# A minibinder against a Lachnospiraceae DUF4364 family protein

The starting design was a helical minibinder of 94 residues, set against a DUF4364 family protein from Lachnospiraceae. Its N-terminal loop and first helix lay across the target's strands, its second helix spanned strands and helices, and its third helix and the following loop met the helical region. All structures and outcomes here were computed rather than measured.

Target sequence: MKELILSPEEIYYIGKVSGGKYLDYDYIAAMQDIGKRGKIKAQEILDGLERKGYAEEDFLGNLEVEPACTEMLQPVYQGMYESELILREESGASVHYKFHHMENRITSVECRAQEYRVRAQDKKEIEKMLYSLLEEDVHTEEREAYIAIDQAERSIILKGTHIGKDTCLYFYAEKGGSFYEIAPEQKEETILRLVEKNVVCEQAKKILMGD

Starting binder: MSVYSEYQVIKTVVKLMLYFAEDSGNPYASVDDFLNAAANQVIALNGDASQIFIKEIFSDEDNPPVDSELVKKTYEEFKEKVKKVYEEVIKEKS

Folding the sequences together gives this model.
């Protein structure tokens, strides 16, 4: 089983039946939004999982979530380090990537429009994805030392959380193939200053991989 | 470990969301819809607020009852902070 495709209520339900301890706020918020539209019964969730091949009947005829699905999602509910990449493209489309770390295991979750694509990944695969997303550009424009946030063509948010401890957060933007950062010392400003691409890439690797 | 102030995070989120809404067609039906979305994003990025848990996240009921007074209070507090920053940002643009 290479990839699961799940809804917010399915991620919640699998955590419930597998004895999960933690559920990230984004999954809770997505589940609450669905709850506003009406109650969703456990049997409806199980039927949907069975149609996807993620649940089967046991010998008593009861639907049970496949152990492979529960195992793949275990870092989502039990992991102690979580990292996140939020990417917004020029088109306005955004993609959220979450990486749930449990010891040496990493479960990645890619979210687009309340659809979650879940995979077991290793650090090499994550690094390859990162370089693909931060694609190397030849600078063809004169590099401005500072830009305003509304000049950003693309935005990048990196977050790393040690569950129950601390969080780090970085905002970056891209314009004309150059990268820009929000400087922490400018506490009442959102002016972006030029930063070298390799600095952004190294910070992203560090945060996403928990190094 | 976050190096940004809460105000910086809120202002950055509000500005980014407003900028992309202007460029891409506004996906929000109202200012209130925008403030709700921005509040959720700000909470999700806040280390302490995003880790507010109720002991019963995983409920025995078919739908989870995620309506603890602490979660509601936290959400309303952040929505008010976001609204204040939104009003400042709108004023700066006029």
């Amino acid at each position: 089983m290479k990839e699961l495709i799940l809804s917010p209520e399915e991620i919640y339900y699998i955590g419930k039946v597998s004895g999960g301890k933690y559920l990230d706020y984004d999954y809770i918020a997505a589940m609450q939004d669905i709850g506003k539209r009406g109650k969703i019964k456990a049997q409806e969730i199980l039927d949907g999982l069975e149609r996807k091949g993620y649940a089967e009947e046991d010998f008593l005829g009861n639907l049970e979530v496949e152990p492979a699905c529960t195992e793949m999602l275990q870092p989502v509910y039990q992991g102690m380090y979580e990292s996140e990449l939020i990417l917004r493209e020029e088109s306005g489309a955004s993609v959220h990537y979450k990486f749930h770390h449990m010891e040496n295991r990493i479960t990645s979750v890619e979210c687009r429009a309340q659809e979650y694509r879940v995979r077991a990944q290793d650090k090499k695969e994550i690094e390859k994805m990162l370089y693909s997303l931060l694609e190397e550009d030849v600078h063809t424009e004169e590099r401005e030392a500072y830009i305003a946030i509304d000049q950003a063509e693309r935005s990048i948010i990196l977050k790393g959380t040690h569950i129950g401890k601390d969080t780090c957060l970085y905002f970056y933007a891209e314009k004309g193939g150059s990268f820009y950062e929000i400087a922490p010392e400018q506490k009442e400003e959102t002016i972006l200053r030029l930063v070298e691409k390799n600095v952004v890439c190294e910070q992203a690797k560090k945060i996403l991989m928990g190094d | 470990m976050s190096v940004y102030s809460e105000y910086q995070v809120i202002k950055t989120v509000v500005k980014l969301m407003l900028y992309f809404a202007e460029d891409s067609g506004n996906p929000y039906a109202s200012v209130d819809d925008f403030l709700n979305a921005a509040a959720n994003q700000v909470i999700a990025l806040n280390g302490d607020a995003s880790q507010i848990f109720i002991k019963e996240i995983f409920s025995d009921e078919d739908n989870p009852p995620v309506d603890s007074e602490l979660v509601k209070k936290t959400y309303e507090e952040f929505k008010e902070k976001v609204k204040k920053v939104y009003e400042e940002v709108i004023k700066e643009k006029s």

## The N-terminal loop and early first helix

The predicted binding call for Tyr4Trp with Gly47Thr was a large loss. Binder Tyr4 had nestled among target Leu169, Tyr170 and Pro184 while hydrogen-bonding to the backbone of Phe171 and Ile182. Tryptophan bonded to Leu169 instead, and the binder's N-terminus lost its backbone pairing with target Thr167, to which the new Thr47 bonded. The bulkier ring probably fitted poorly, although neither swap was tested alone.

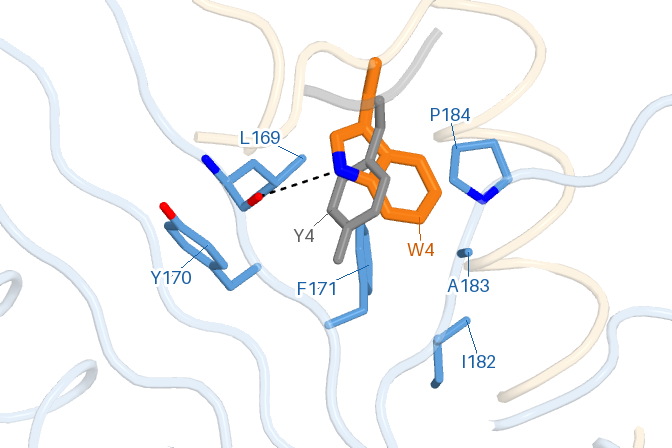
Tyr4Trp, with the old side chain gray, the new one orange and target residues blue, including Leu169, Phe171, Ile182 and Pro184. Only one of the repeated predictions is pictured each time, with dashes for its possible hydrogen bonds; the text goes by what most predictions agree on, which may be fewer bonds.

Gln8Trp seemed to diminish predicted affinity. The glutamine had hydrogen-bonded to the target backbone at Ala183, Pro184 and Gln186. Tryptophan leaned on target Phe171, Ile182 and Thr190 and bonded to Glu189, while the N-terminal pairing again disappeared. Extra packing apparently could not replace an amide able to both donate and accept hydrogen bonds.

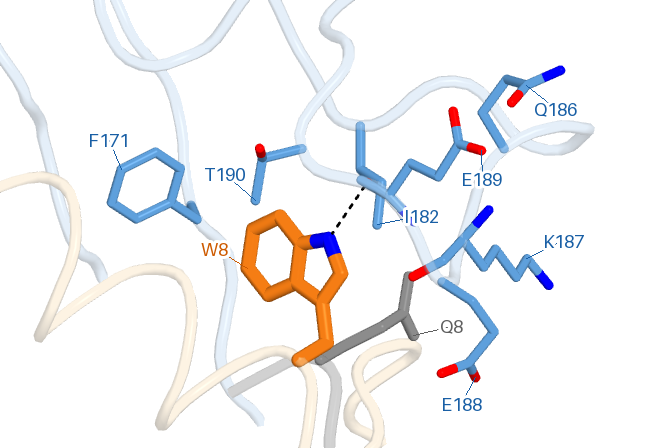
Gln8Trp beside target Phe171, Ile182, Gln186, Glu189 and Thr190.

## The helical region and the margins of the sheet

Ile57Val against the running best was a predicted tie. Isoleucine had only grazed target Tyr12 and Leu23, whereas valine settled against both and Ile28, a closer fit with no evident benefit.

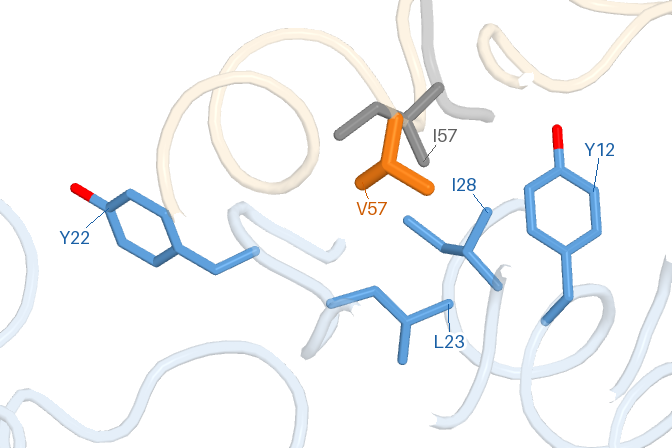
Ile57Val near target Tyr12, Leu23 and Ile28.

For Met1Glu, the computed call was essentially no change. The backbone hydrogen bond to target Thr167, which needs no particular side chain, survived. The mutant tolerated both a like charge near target Asp166 and the loss of binder Ser2's pairing.

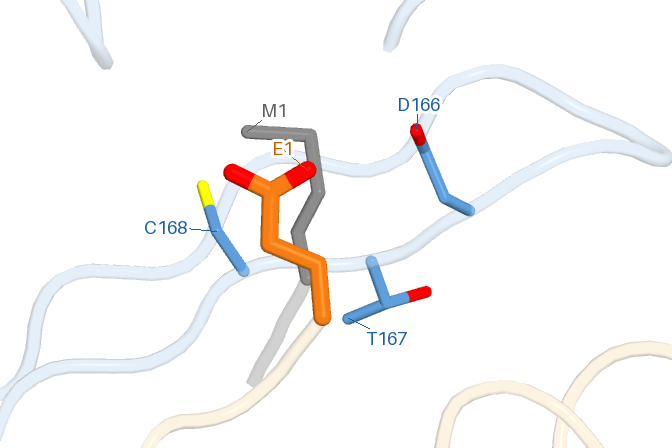
Met1Glu alongside target Asp166, Thr167 and Cys168.

Phe20Ala with Gln41Leu appeared to leave modelled affinity intact. Alanine gave up the ring's contact with target Ser155 but still reached Arg88, and binder position 41 merely brushed target Ile86. The ring seemed dispensable in this setting.

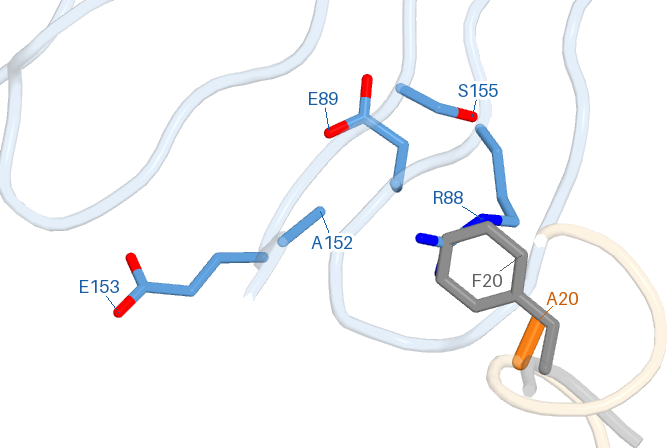
Phe20Ala with target Arg88, Glu89 and Ser155.

Comparing Thr12Leu, Phe58Gln and Asn63Glu with the running best, the prediction favored the running best. Binder Phe58 had rested among target Tyr12, Gly15, Lys16, Gly20 and Leu23, where glycines leave room for a flat ring, but glutamine found no lasting partner. Binder Leu12 added target Ile149, Glu63 stayed peripheral, and Tyr4 lost part of its hold. The missing ring was the likeliest cause, though the swaps came together.

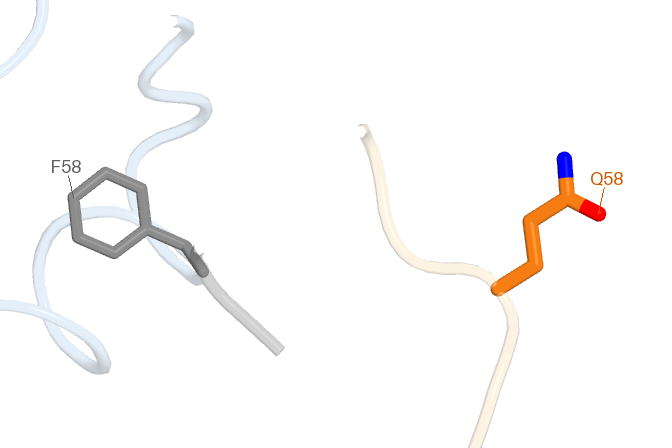
Phe58Gln, with the old binder laid onto the new pose and no target residue near enough to draw.

The predicted call for Asp60Pro with Pro64Ile was no real change. Isoleucine kept target Tyr12 and Met31 and added Ile40, while binder position 60 remained marginal. Binder Asp62 formed a salt bridge with target Lys16, but hydrogen bonds lost along the first helix may have offset these additions.

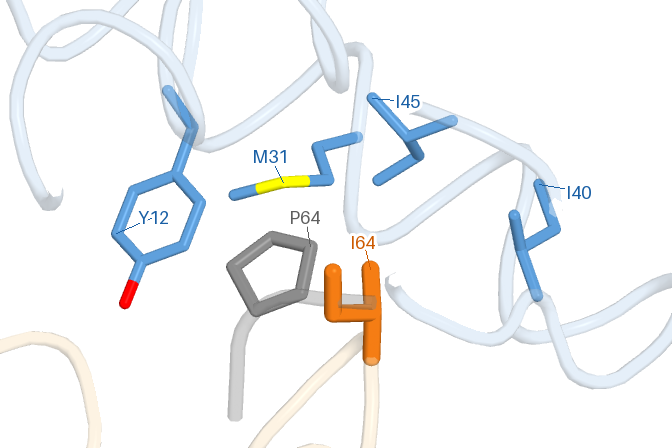
Pro64Ile near target Tyr12, Met31 and Ile40, with the old binder laid onto the new pose.

## The N-terminal loop and middle helices

Tyr4Leu with Asn40Tyr seemed to diminish predicted affinity sharply. This mutant could not be placed reliably, so there were no new contacts to interpret. Leucine lacks the hydroxyl that tyrosine could offer the target backbone, and binder Asn40 had hydrogen-bonded to target Tyr25, so either swap could have been responsible.

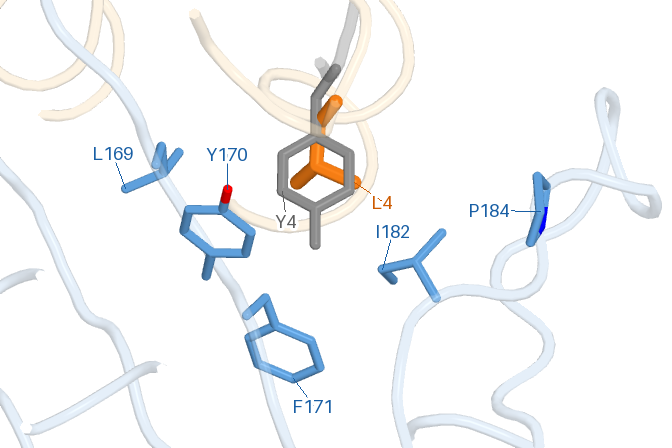
Tyr4Leu with target Leu169, Phe171, Ile182 and Pro184.

Gly47Ser with Ile57Met tied with the running best in computed binding. Serine hydrogen-bonded to target Thr167, and methionine lay against target Tyr12 and Ile28. Binder position 47 could evidently hold a small side chain, which pointed tentatively to tryptophan as the first mutant's problem.

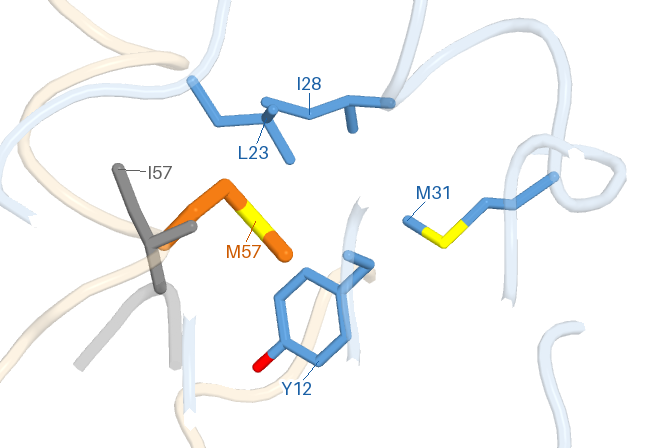
Ile57Met among target Tyr12, Leu23, Ile28 and Met31.

## The late first helix and outlying positions

The predicted call for Tyr19His with Phe53Leu was a gain, and this mutant became the running best. Histidine kept tyrosine's hydrogen bond to the backbone of target Ala152, added one to Asp150 and packed against both. Leucine surrendered phenylalanine's contact with target Tyr22. The compact polar ring plausibly suited the target backbone better, but the credit belonged to the pair.

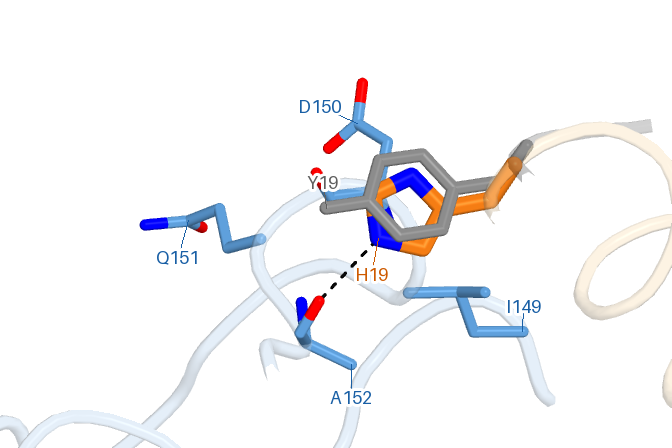
Tyr19His beside target Ile149, Asp150, Gln151 and Ala152.

Leu16Pro with Pro64Ile appeared to cut modelled affinity severely. Proline retained target Ile149 and Ser155, but binder Val9 and Thr12 lost packing on target Phe171 and Ile182, respectively. Isoleucine met target Tyr12 and Ile40, much as when it was tolerated earlier. Suspicion therefore fell on the proline, which lacks the backbone NH needed in mid-helix.

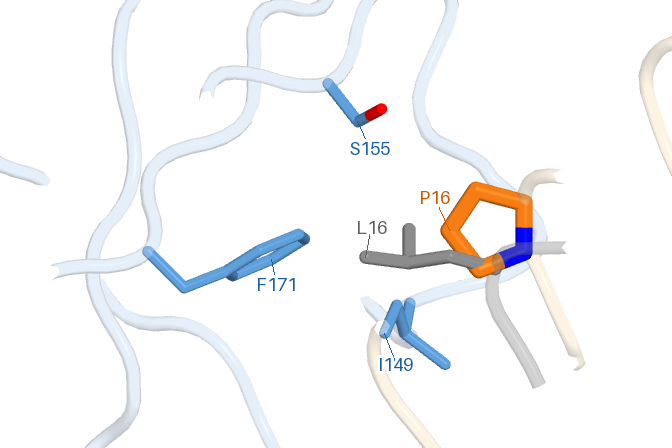
Leu16Pro facing target Ile149, Ser155 and Phe171.

Tyr75Leu versus the running best came out as a predicted draw. This fourth-helix tyrosine had only skimmed target Tyr25 and Gln32, and leucine still skimmed Gln32, so little was at stake.

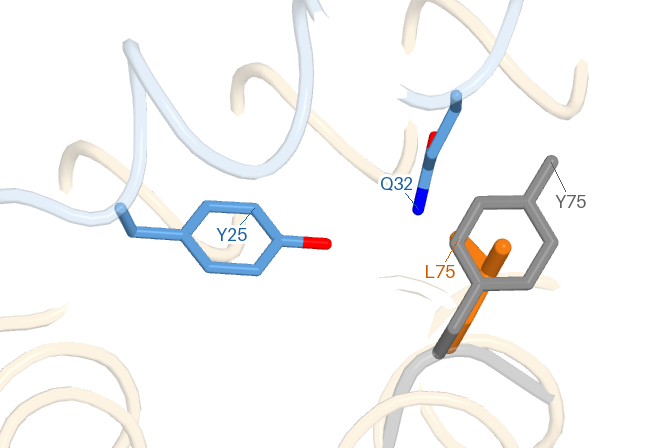
Tyr75Leu near target Tyr25 and Gln32.

## The face of the sheet and its flanking loops

For Val3Arg, Asp23Lys and Val66Asn together, the computed call was a gain, and all were carried forward. Arginine kept valine's contact with target Pro184, lay along Tyr170 and formed a salt bridge with Glu181, despite nearby Arg193. Lysine turned a like-charge encounter with target Glu90 into a salt bridge, while asparagine let go of target Gln32. Better charge matching was the probable explanation, with the individual shares unresolved.

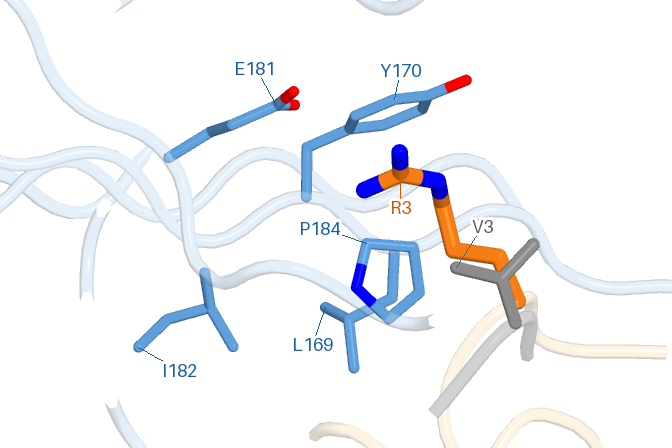
Val3Arg with target Tyr170, Glu181 and Pro184.

Val9Glu seemed to enhance predicted affinity and joined the running best. Valine had touched target Leu169 and Phe171, and glutamate kept only Leu169, so local contacts did not explain the result. Farther away, binder Gln51 gained hydrogen bonds to the backbone of target His162, Gly164 and Asp166, perhaps through a small shift in pose.

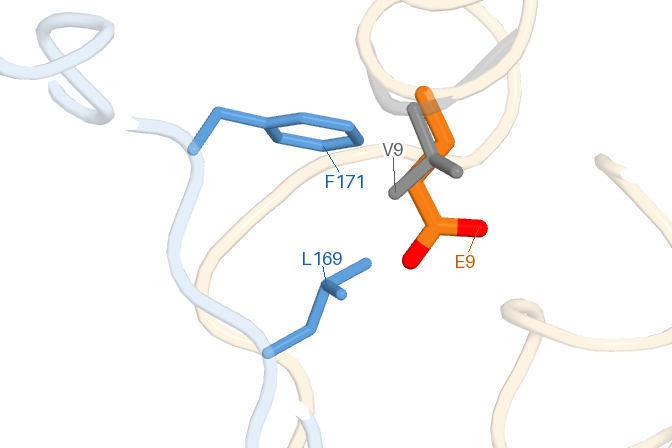
Val9Glu next to target Leu169 and Phe171.

Met17Arg finished level with the running best in expected binding. Methionine had scarcely reached target Arg88, and arginine made no persistent contact. Binder Gln41 lost its hydrogen bond to that target residue without apparent cost.

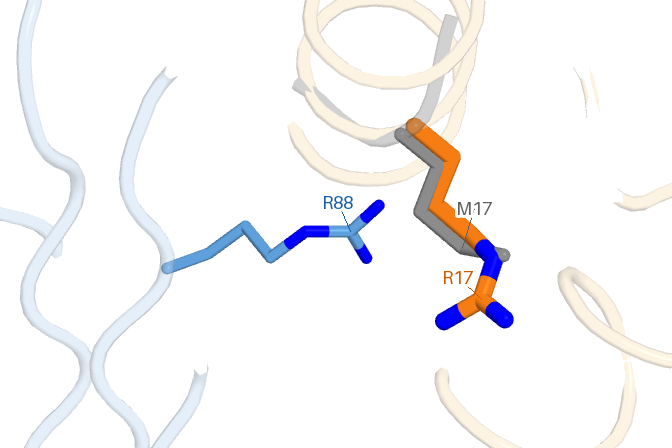
Met17Arg and target Arg88.

The predicted call for Gln8Phe, Leu16Phe and Leu45Phe was a loss. The rings reached more of the target, with binder Phe16 adding Phe171 and Ala173, and binder Phe45 adding Ile86. However, glutamine's hydrogen bonds to the target backbone vanished, as did binder Arg3's salt bridge and Tyr4's bond to target Phe171. As with Gln8Trp, bulk seemed a poor trade for polar contacts, though no single swap could be blamed.

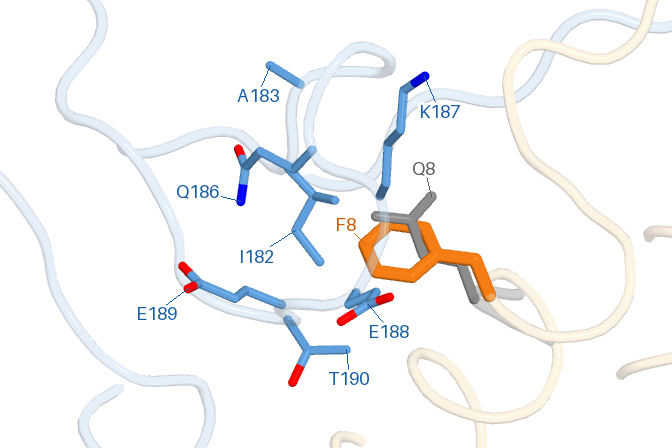
Gln8Phe beside target Ile182, Gln186, Lys187, Glu189 and Thr190.

## The whole interface

The best design overall carried Val3Arg, Val9Glu, Tyr19His, Asp23Lys, Phe53Leu and Val66Asn. It ranked far above the start in predicted binding, with a confidently modelled interface.

Final binder: MSRYSEYQEIKTVVKLMLHFAEKSGNPYASVDDFLNAAANQVIALNGDASQILIKEIFSDEDNPPNDSELVKKTYEEFKEKVKKVYEEVIKEKS

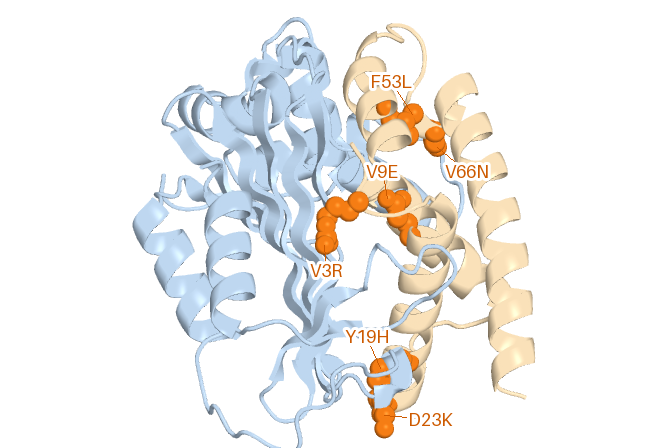
The final complex, with the target pale blue, the binder pale orange and side chains that differ from the start as orange spheres.

The predictions favored a binder that covered the target's hydrophobic patch around Leu169, Phe171 and Ile182 while hydrogen-bonding to the backbone nearby. On the binder, that meant tyrosine at 4, glutamine at 8 and leucines at 16 and 45, with phenylalanine at 58 against the target's helical region. Glutamate was preferred to valine at 9, the only gain isolated to one swap.

Within combined swaps, the predictions also favored histidine at 19 and positive side chains at 3 and 23, facing target Glu181 and Glu90, although only the Glu181 salt bridge persisted in the final model. Binder positions 1, 17, 57 and 75 tolerated the substitutions tried. The changes to avoid appeared to be replacing Tyr4, putting an aromatic ring at 8, removing the ring at 58 and placing proline within the first helix.